Interviewer: What chemical problem does this site pose?

Designer: The target, an ACT domain-containing protein from Candidatus Micrarchaeota, mixes hydrophobic side chains with charges and exposed backbone. A binder has to cover the greasy parts without stranding the polar ones. All structures and binding outcomes here come from computation, not measurement.

Interviewer: The target sequence is: MKELLVLAKDRIGLLADLSYALGQENVNIESISADTMGDKAVIHLVVSDEKKGKEILERRGFIVLSSDAMVVKVIDRPGELAKVARTLSDAKVNIKNVQLVTKERNIALYLFRVDNVKKASSLLKGYM

The starting nanobody is: EVQLVESGGGLVQAGGSLRLSCVASGIDFPADALAWYRQPPGNERDWVATIFERLTNYADSVKGRFTVSRDNAKNTLYLQMNSLEPEDTATYYCWDADDQIWGQGTLVTVSS

Computed backbone of the complex, before any changes:
């Protein structure tokens, strides 16, 4: 899998900095998209060399998510996170870890680490 | 303007522990992304750990031994270093990724 997920503060020059860091070591960006929530950005990168790209960005101080991780946007009210967790467990996707990344207004951004990211992503399309 | 001041460095025996602090001052509130780097004598500066909100990430060489944390009320970034080895000897710097500002560094020496 060639996709990297990067969490960062949404700032001017962010994408340029990512592109520059990868380009200096000959890692091409095949596609890039960004989702924002408040002042946070979730950047989806498809790169020519996933392992090298991750190492480059980590050394530049970026938080790069592992291949078993996904970002889920959940309405910030009782029971909503439980619905997501139940959806995954009912489909036999094991949840290794769940961490709150940030909250903005009535939306919470969670990091889920799972044993089957492709299946989890398909199940949770509306949350991503 | 943000200024970063590291402290807590010193001489420690191998196997020992040390806690570094980095206090942010100036304009104000904690940056979202803060990191520790280290520069061993005669070598280039190496990444050690990053904290972004509640998420942390570590270089392989320190994973399981070092813990980065922050206290937003005190504008302070910490690095707890356990099971120290002579190879951990370096000047340790904090870095504010949001403002791209480096601290001045604190020296850690790990003796055999």
């Amino acid at each position: 899998m060639k996709e990297l997920l990067v969490l960062a503060k949404d700032r001017i020059g962010l994408l340029a900095d990512l592109s520059y860091a990868l380009g200096q070591e000959n890692v091409n960006i095949e596609s890039i998209s960004a989702d924002t929530m408040g002042d946070k950005a979730v950047i989806h990168l498809v790169v020519s060399d996933e392992k090298k790209g991750k190492e480059i960005l980590e050394r530049r101080g970026f938080i790069v998510l592992s291949s078993d991780a996904m970002v889920v946007k959940v309405i910030d009210r009782p029971g909503e996170l439980a619905k997501v967790a139940r959806t995954l467990s009912d489909a036999k996707v094991n949840i290794k870890n769940v961490q709150l990344v940030t909250k903005e207004r009535n939306i919470a951004l969670y990091l889920f680490r799972v044993d089957n990211v492709k299946k989890a992503s398909s199940l949770l399309k509306g949350y991503m | 303007e943000v200024q970063l001041v590291e402290s807590g460095g010193g001489l420690v025996q191998a196997g020992g522990s040390l806690r570094l602090s980095c206090v942010a001052s100036g304009i104000d509130f904690p940056a979202d992304a803060l990191a520790w780097y280290r520069q061993p004598p005669g070598n280039e500066r190496d990444w050690v750990a990053t904290i972004f909100e509640r998420l942390t990430n570590y270089a392989d060489s320190v994973k399981g031994r070092f813990t980065v944390s922050r206290d937003n009320a005190k504008n302070t970034l910490y690095l707890q270093m356990n099971s120290l080895e002579p190879e951990d000897t370096a000047t340790y710097y904090c870095w504010d990724a949001d403002d791209q500002i480096w601290g001045q560094g604190t020296l850690v020496t790990v003796s055999s």

With each chain numbered sequentially, without an antibody scheme, the first trial is F52R+R54I. What do those residues touch?

Designer: In CDR2, F52 rests against target L7, A8, K40 and I63, and R54 against target L100. The variant is expected to be a far weaker binder, with no reliable pose. Burying a charge at 52 may be costly, but the changes aren't separated.

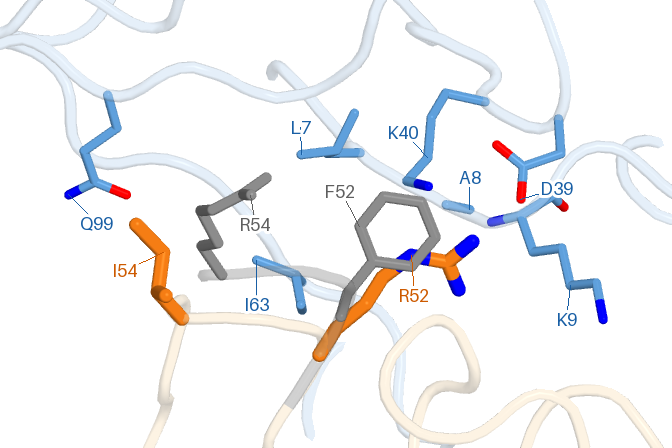
F52R+R54I near target L7, K40 and I63, with old side chains gray, new ones orange and target residues blue. In every panel, a dashed line is a polar contact in that particular model; only those that persist from model to model count as bonds in the text.

Interviewer: What about E53L+N57Q+Q100K?

Designer: E53 forms a salt bridge with target K40, N57 hydrogen-bonds to target E58, and Q100 in CDR3 grazes target D17. A stronger binder is expected, and this becomes the running best. L53 contacts target K40, V101 and T102; Q57 reaches target I63 and the V64 backbone; K100 pairs with target D17, though near the like-charged R11. Any of these could contribute.

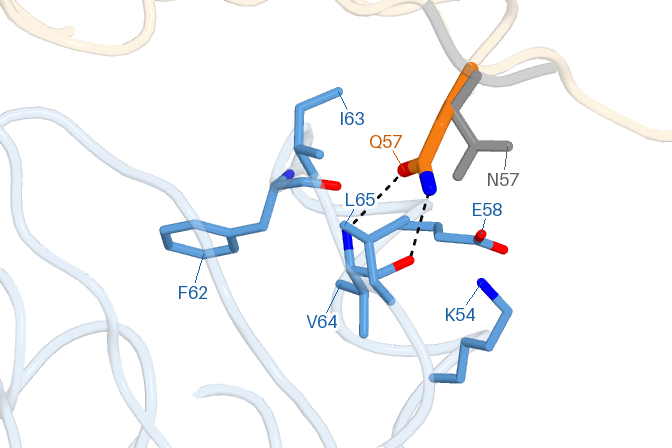
N57Q beside target E58, I63 and V64.

Interviewer: Next is F52I+L53F+D98L.

Designer: F52 covers target L7, A8 and I63, L53 has its new contacts, and D98 in CDR3 leans on target K9. We expect a much weaker binder. No dependable pose emerges, so losing the ring at 52 or the acid at 98 is only a possible cause.

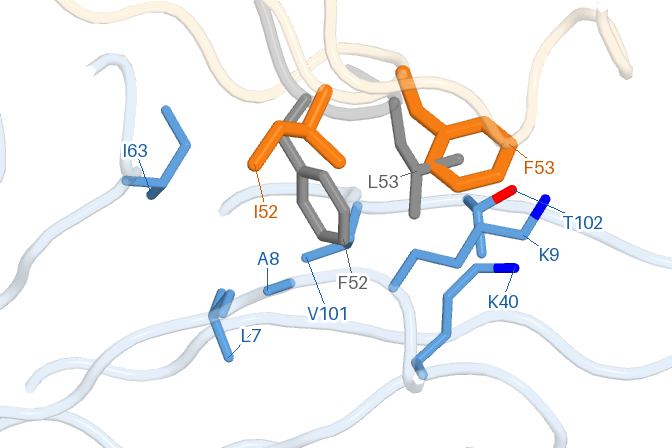
F52I+L53F overlaid on the earlier pose, near target L7, I63 and V101.

Interviewer: And F52Y+L55D+D98N?

Designer: F52 and D98 start as before, while L55 in CDR2 lies against target I63, Q99, V101 and L111. This too is expected to be a far weaker binder, and its placement is uncertain. Aspartate would be costly to bury in that largely hydrophobic patch, though the other changes could matter.

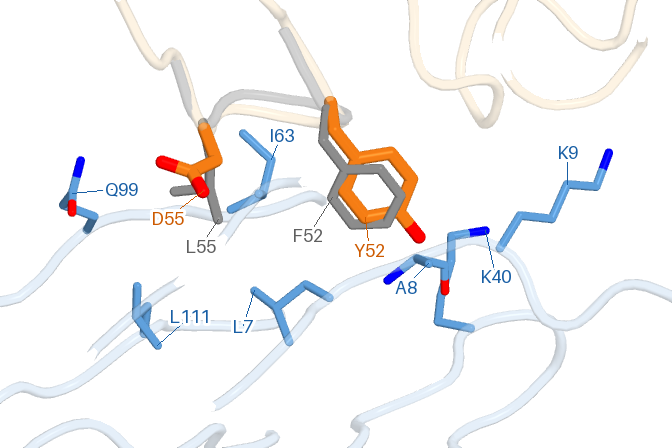
F52Y+L55D overlaid on the earlier pose, near target A8, I63 and L111.

Interviewer: What does A97L do?

Designer: A97 in CDR3 only brushes target R11. With leucine, the design is expected to be a stronger binder and becomes the running best. L97 meets target F62, probably burying hydrophobic surface that alanine cannot reach. Framework Y37 also settles against target R59.

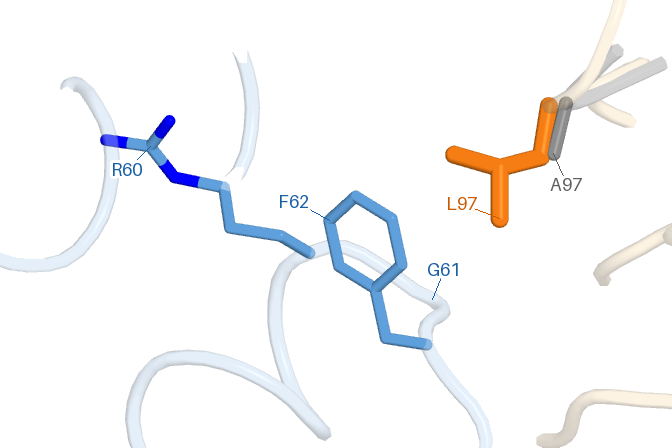
A97L beside target R60, G61 and F62.

Interviewer: What about F52R alone?

Designer: It replaces the ring over target L7, A8 and I63. A far weaker binder is expected, again without a credible pose. Arginine is therefore enough to account for the first trial, presumably because this nonpolar spot, flanked by target lysines, disfavors a positive charge.

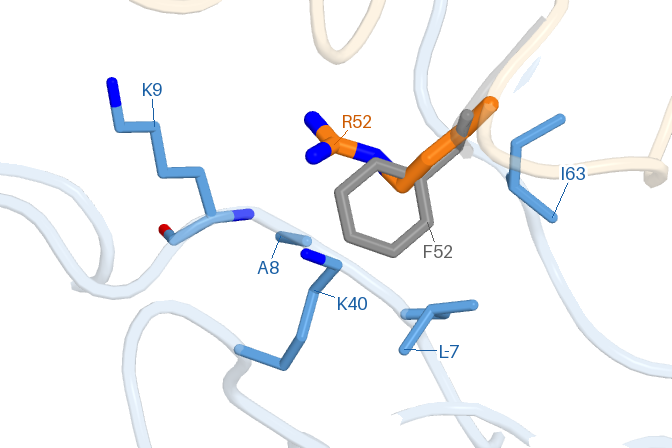
F52R among target L7, K9, K40 and I63.

Interviewer: Then T50M+L97A?

Designer: T50 in CDR2 touches target G61 and I63 and hydrogen-bonds to the G61 backbone; L97 touches target F62. The pair is expected to make a much weaker binder. The pose shifts, both new residues contact target I63, and Y37 loses its bonds to the target R59 and R60 backbone. Giving up both threonine's hydroxyl and leucine's reach probably loosens the fit.

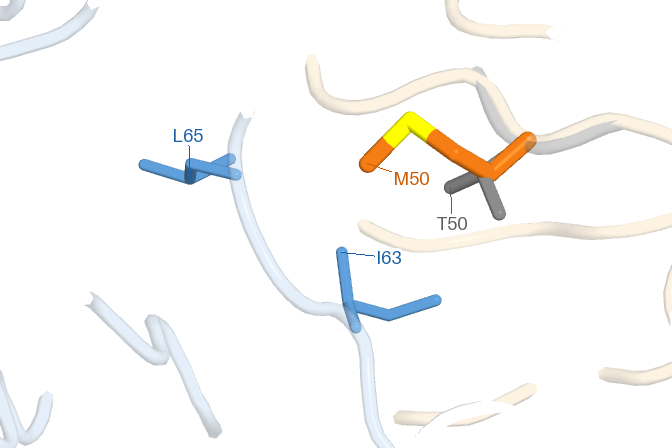
T50M near target I63 and L65, with the old binder overlaid on the new pose.

Interviewer: How does Q57F fare?

Designer: Q57 lies along target E58 and I63, hydrogen-bonding to the backbone of F62 and V64. With phenylalanine, the expectation is a far weaker binder. No pose is convincing, likely because the ring adds bulk and cannot supply those bonds.

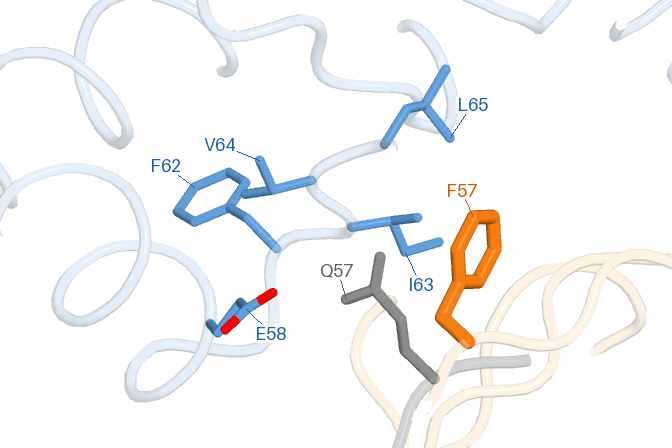
Q57F beside target F62, I63 and V64.

Interviewer: And F52Y+L55R+D98E?

Designer: F52 sits on target L7, A8 and I63, L55 on target Q99, V101 and L111, and D98 on target K9. The combination is expected to be a much weaker binder and finds no settled pose. Charge at 55 is again a suspect, but both such trials also alter 52 and 98.

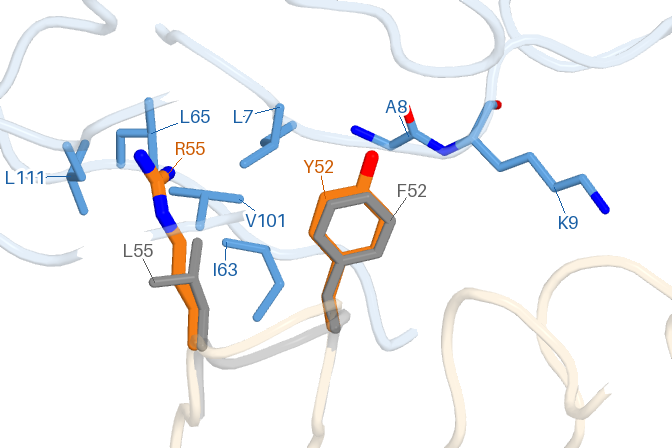
L55R+F52Y overlaid on the earlier pose, near target A8, V101 and L111.

Interviewer: What happens with D32W+F52M?

Designer: D32 in CDR1 touches target K9 and forms a salt bridge with K40, close to the like-charged D39. F52 has its usual contacts. We expect a far weaker binder. W32 covers those same target residues, and M52 keeps target L7, A8 and I63. The lost salt bridge or ring may matter, but the contacts don't settle it.

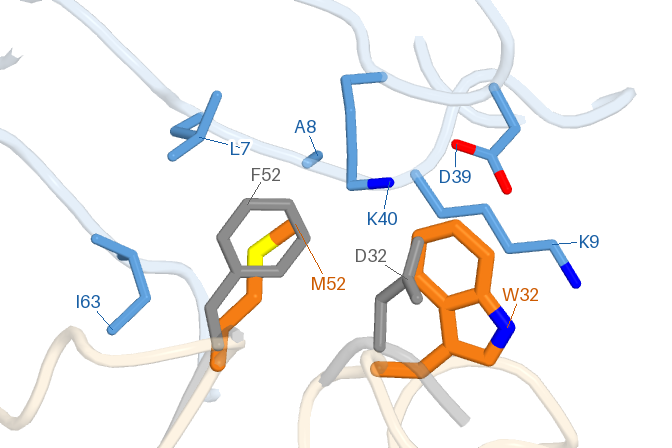
D32W+F52M near target L7, K9, D39 and K40.

Interviewer: Next, Q57R+L97W.

Designer: Q57 bonds to the target F62 and V64 backbone, and L97 rests on target F62. A much weaker binder is expected. R57 gains a salt bridge to target E58 but keeps only the V64 backbone bond, while W97 leaves target F62 for R60 and G61. The larger residues may disturb the fit, since Y37 and L53 lose contacts too.

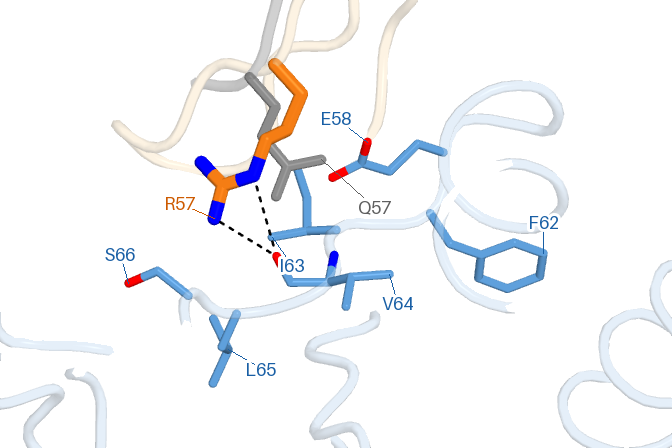
Q57R beside target E58, F62 and V64.

Interviewer: What about A31G+F52Y?

Designer: A31 in CDR1 has no lasting target contact, and F52 covers target L7, A8 and I63. This design is expected to be a stronger binder and becomes the running best. Y52 keeps target L7 and A8 and hydrogen-bonds to the A8 and K9 backbone, while G31 skims target K9. D32 switches its salt bridge from target K40 to K9, and D98 gains one with target R11.

Tyrosine's hydroxyl plausibly helps, although glycine may let the loop adjust. The earlier tyrosine variants lacked that glycine and also changed 55 and 98, so neither change gets sole credit.

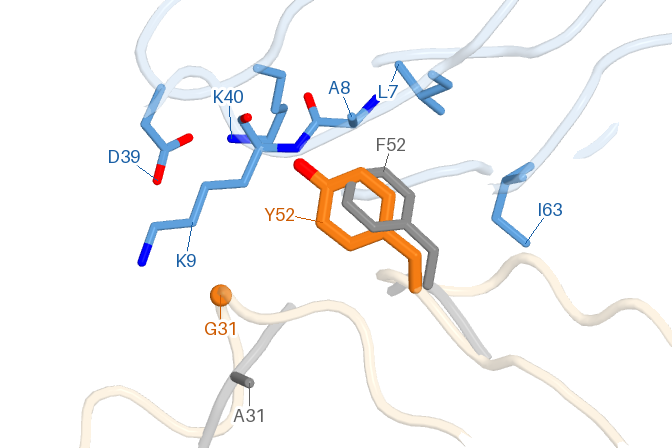
A31G+F52Y near target L7, A8 and K9.

Interviewer: And L53F by itself?

Designer: L53 contacts target K40, V101 and T102. The variant is expected to be about as strong a binder, so the running best stays. F53 touches the same residues, suggesting room for a ring but little gain from it.

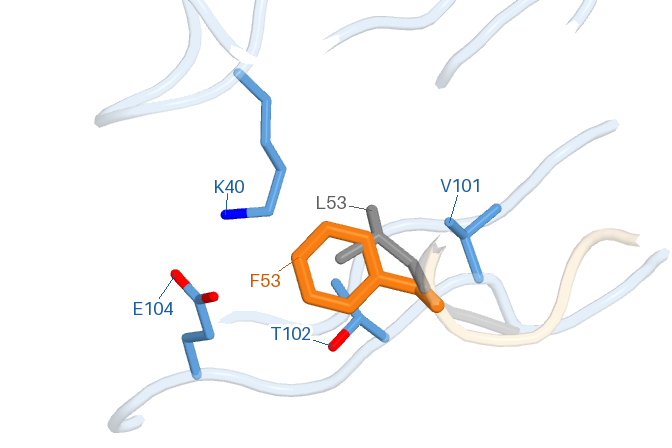
L53F beside target K40, V101 and T102.

Interviewer: Then G31S+T50Y+L53V?

Designer: G31 skims target K9, T50 bonds to the target G61 backbone, and L53 spans target K40, V101 and T102. Together the changes are expected to give a far weaker binder, with no trustworthy pose. Tyrosine may be too large for threonine's place, though it isn't tested alone.

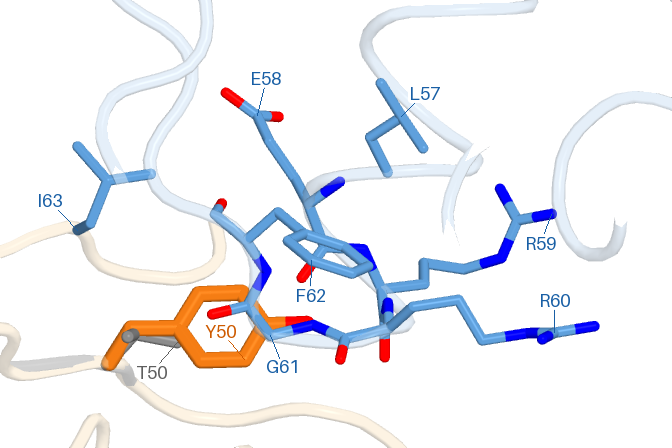
T50Y overlaid on the earlier pose, near target G61, F62 and I63.

Interviewer: What does D98F do?

Designer: D98 touches target K9 and pairs with target R11. With phenylalanine, we expect a much weaker binder. The nanobody docks differently, putting F98 on target L7, A8, K40 and I63, the patch that residue 52 has been covering. The ring gives up a salt bridge and may compete for that patch.

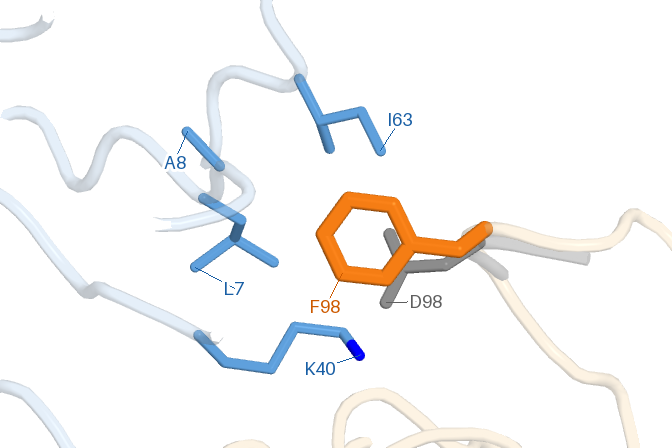
D98F near target L7, A8, K40 and I63, with the old binder overlaid on the new pose.

Interviewer: And L55T+Q57Y?

Designer: L55 contacts target I63, Q99 and V101, and Q57 bonds to the target F62 and V64 backbone. This is expected to be a far weaker binder, and no clear pose forms. That echoes Q57F, though threonine's shorter reach could also hurt.

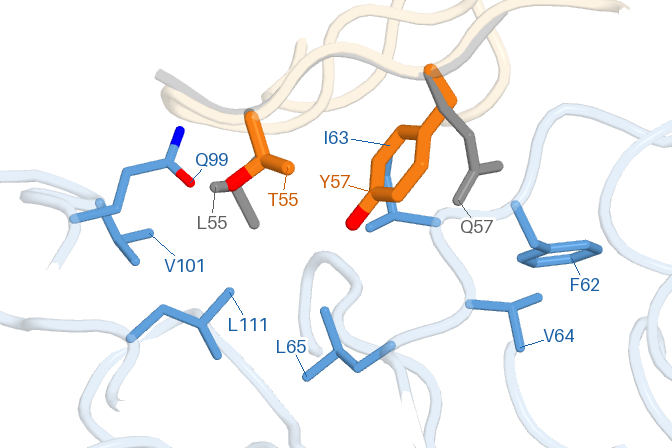
L55T+Q57Y overlaid on the earlier pose, near target I63, V64 and V101.

Interviewer: Which design comes out best overall?

Designer: The one carrying A31G+F52Y+E53L+N57Q+A97L+Q100K. It is expected to be a far stronger binder than the start, with a confidently predicted interface.

Its sequence is: EVQLVESGGGLVQAGGSLRLSCVASGIDFPGDALAWYRQPPGNERDWVATIYLRLTQYADSVKGRFTVSRDNAKNTLYLQMNSLEPEDTATYYCWDLDDKIWGQGTLVTVSS

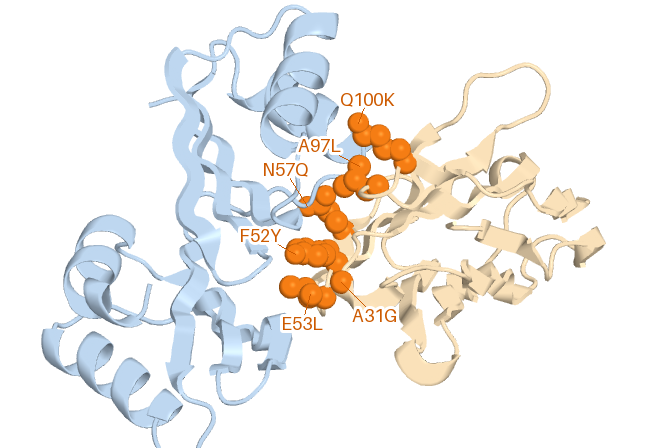
The final complex, with the target pale blue, the binder pale orange and changed side chains as orange spheres.

Interviewer: So what does this target want from a binder?

Designer: The predictions favor an aromatic ring at binder 52 over target L7 and A8, ideally tyrosine paired with glycine at 31. They favor hydrophobic residues at 53 and 55 around target V101, with leucine or phenylalanine serving at 53, and leucine at 97 against target F62.

Binder Y37, W47, T50 and Q57 hydrogen-bond along the target backbone from E58 to V64. Around the edges, the favored design pairs binder D32, D98 and K100 with target K9, R11 and D17, respectively.

The clearest things to avoid are arginine at 52 and phenylalanine at 57 or 98. Charge at 55 and extra bulk at 50 also look unfavorable in the predictions, though that evidence comes only from combined changes.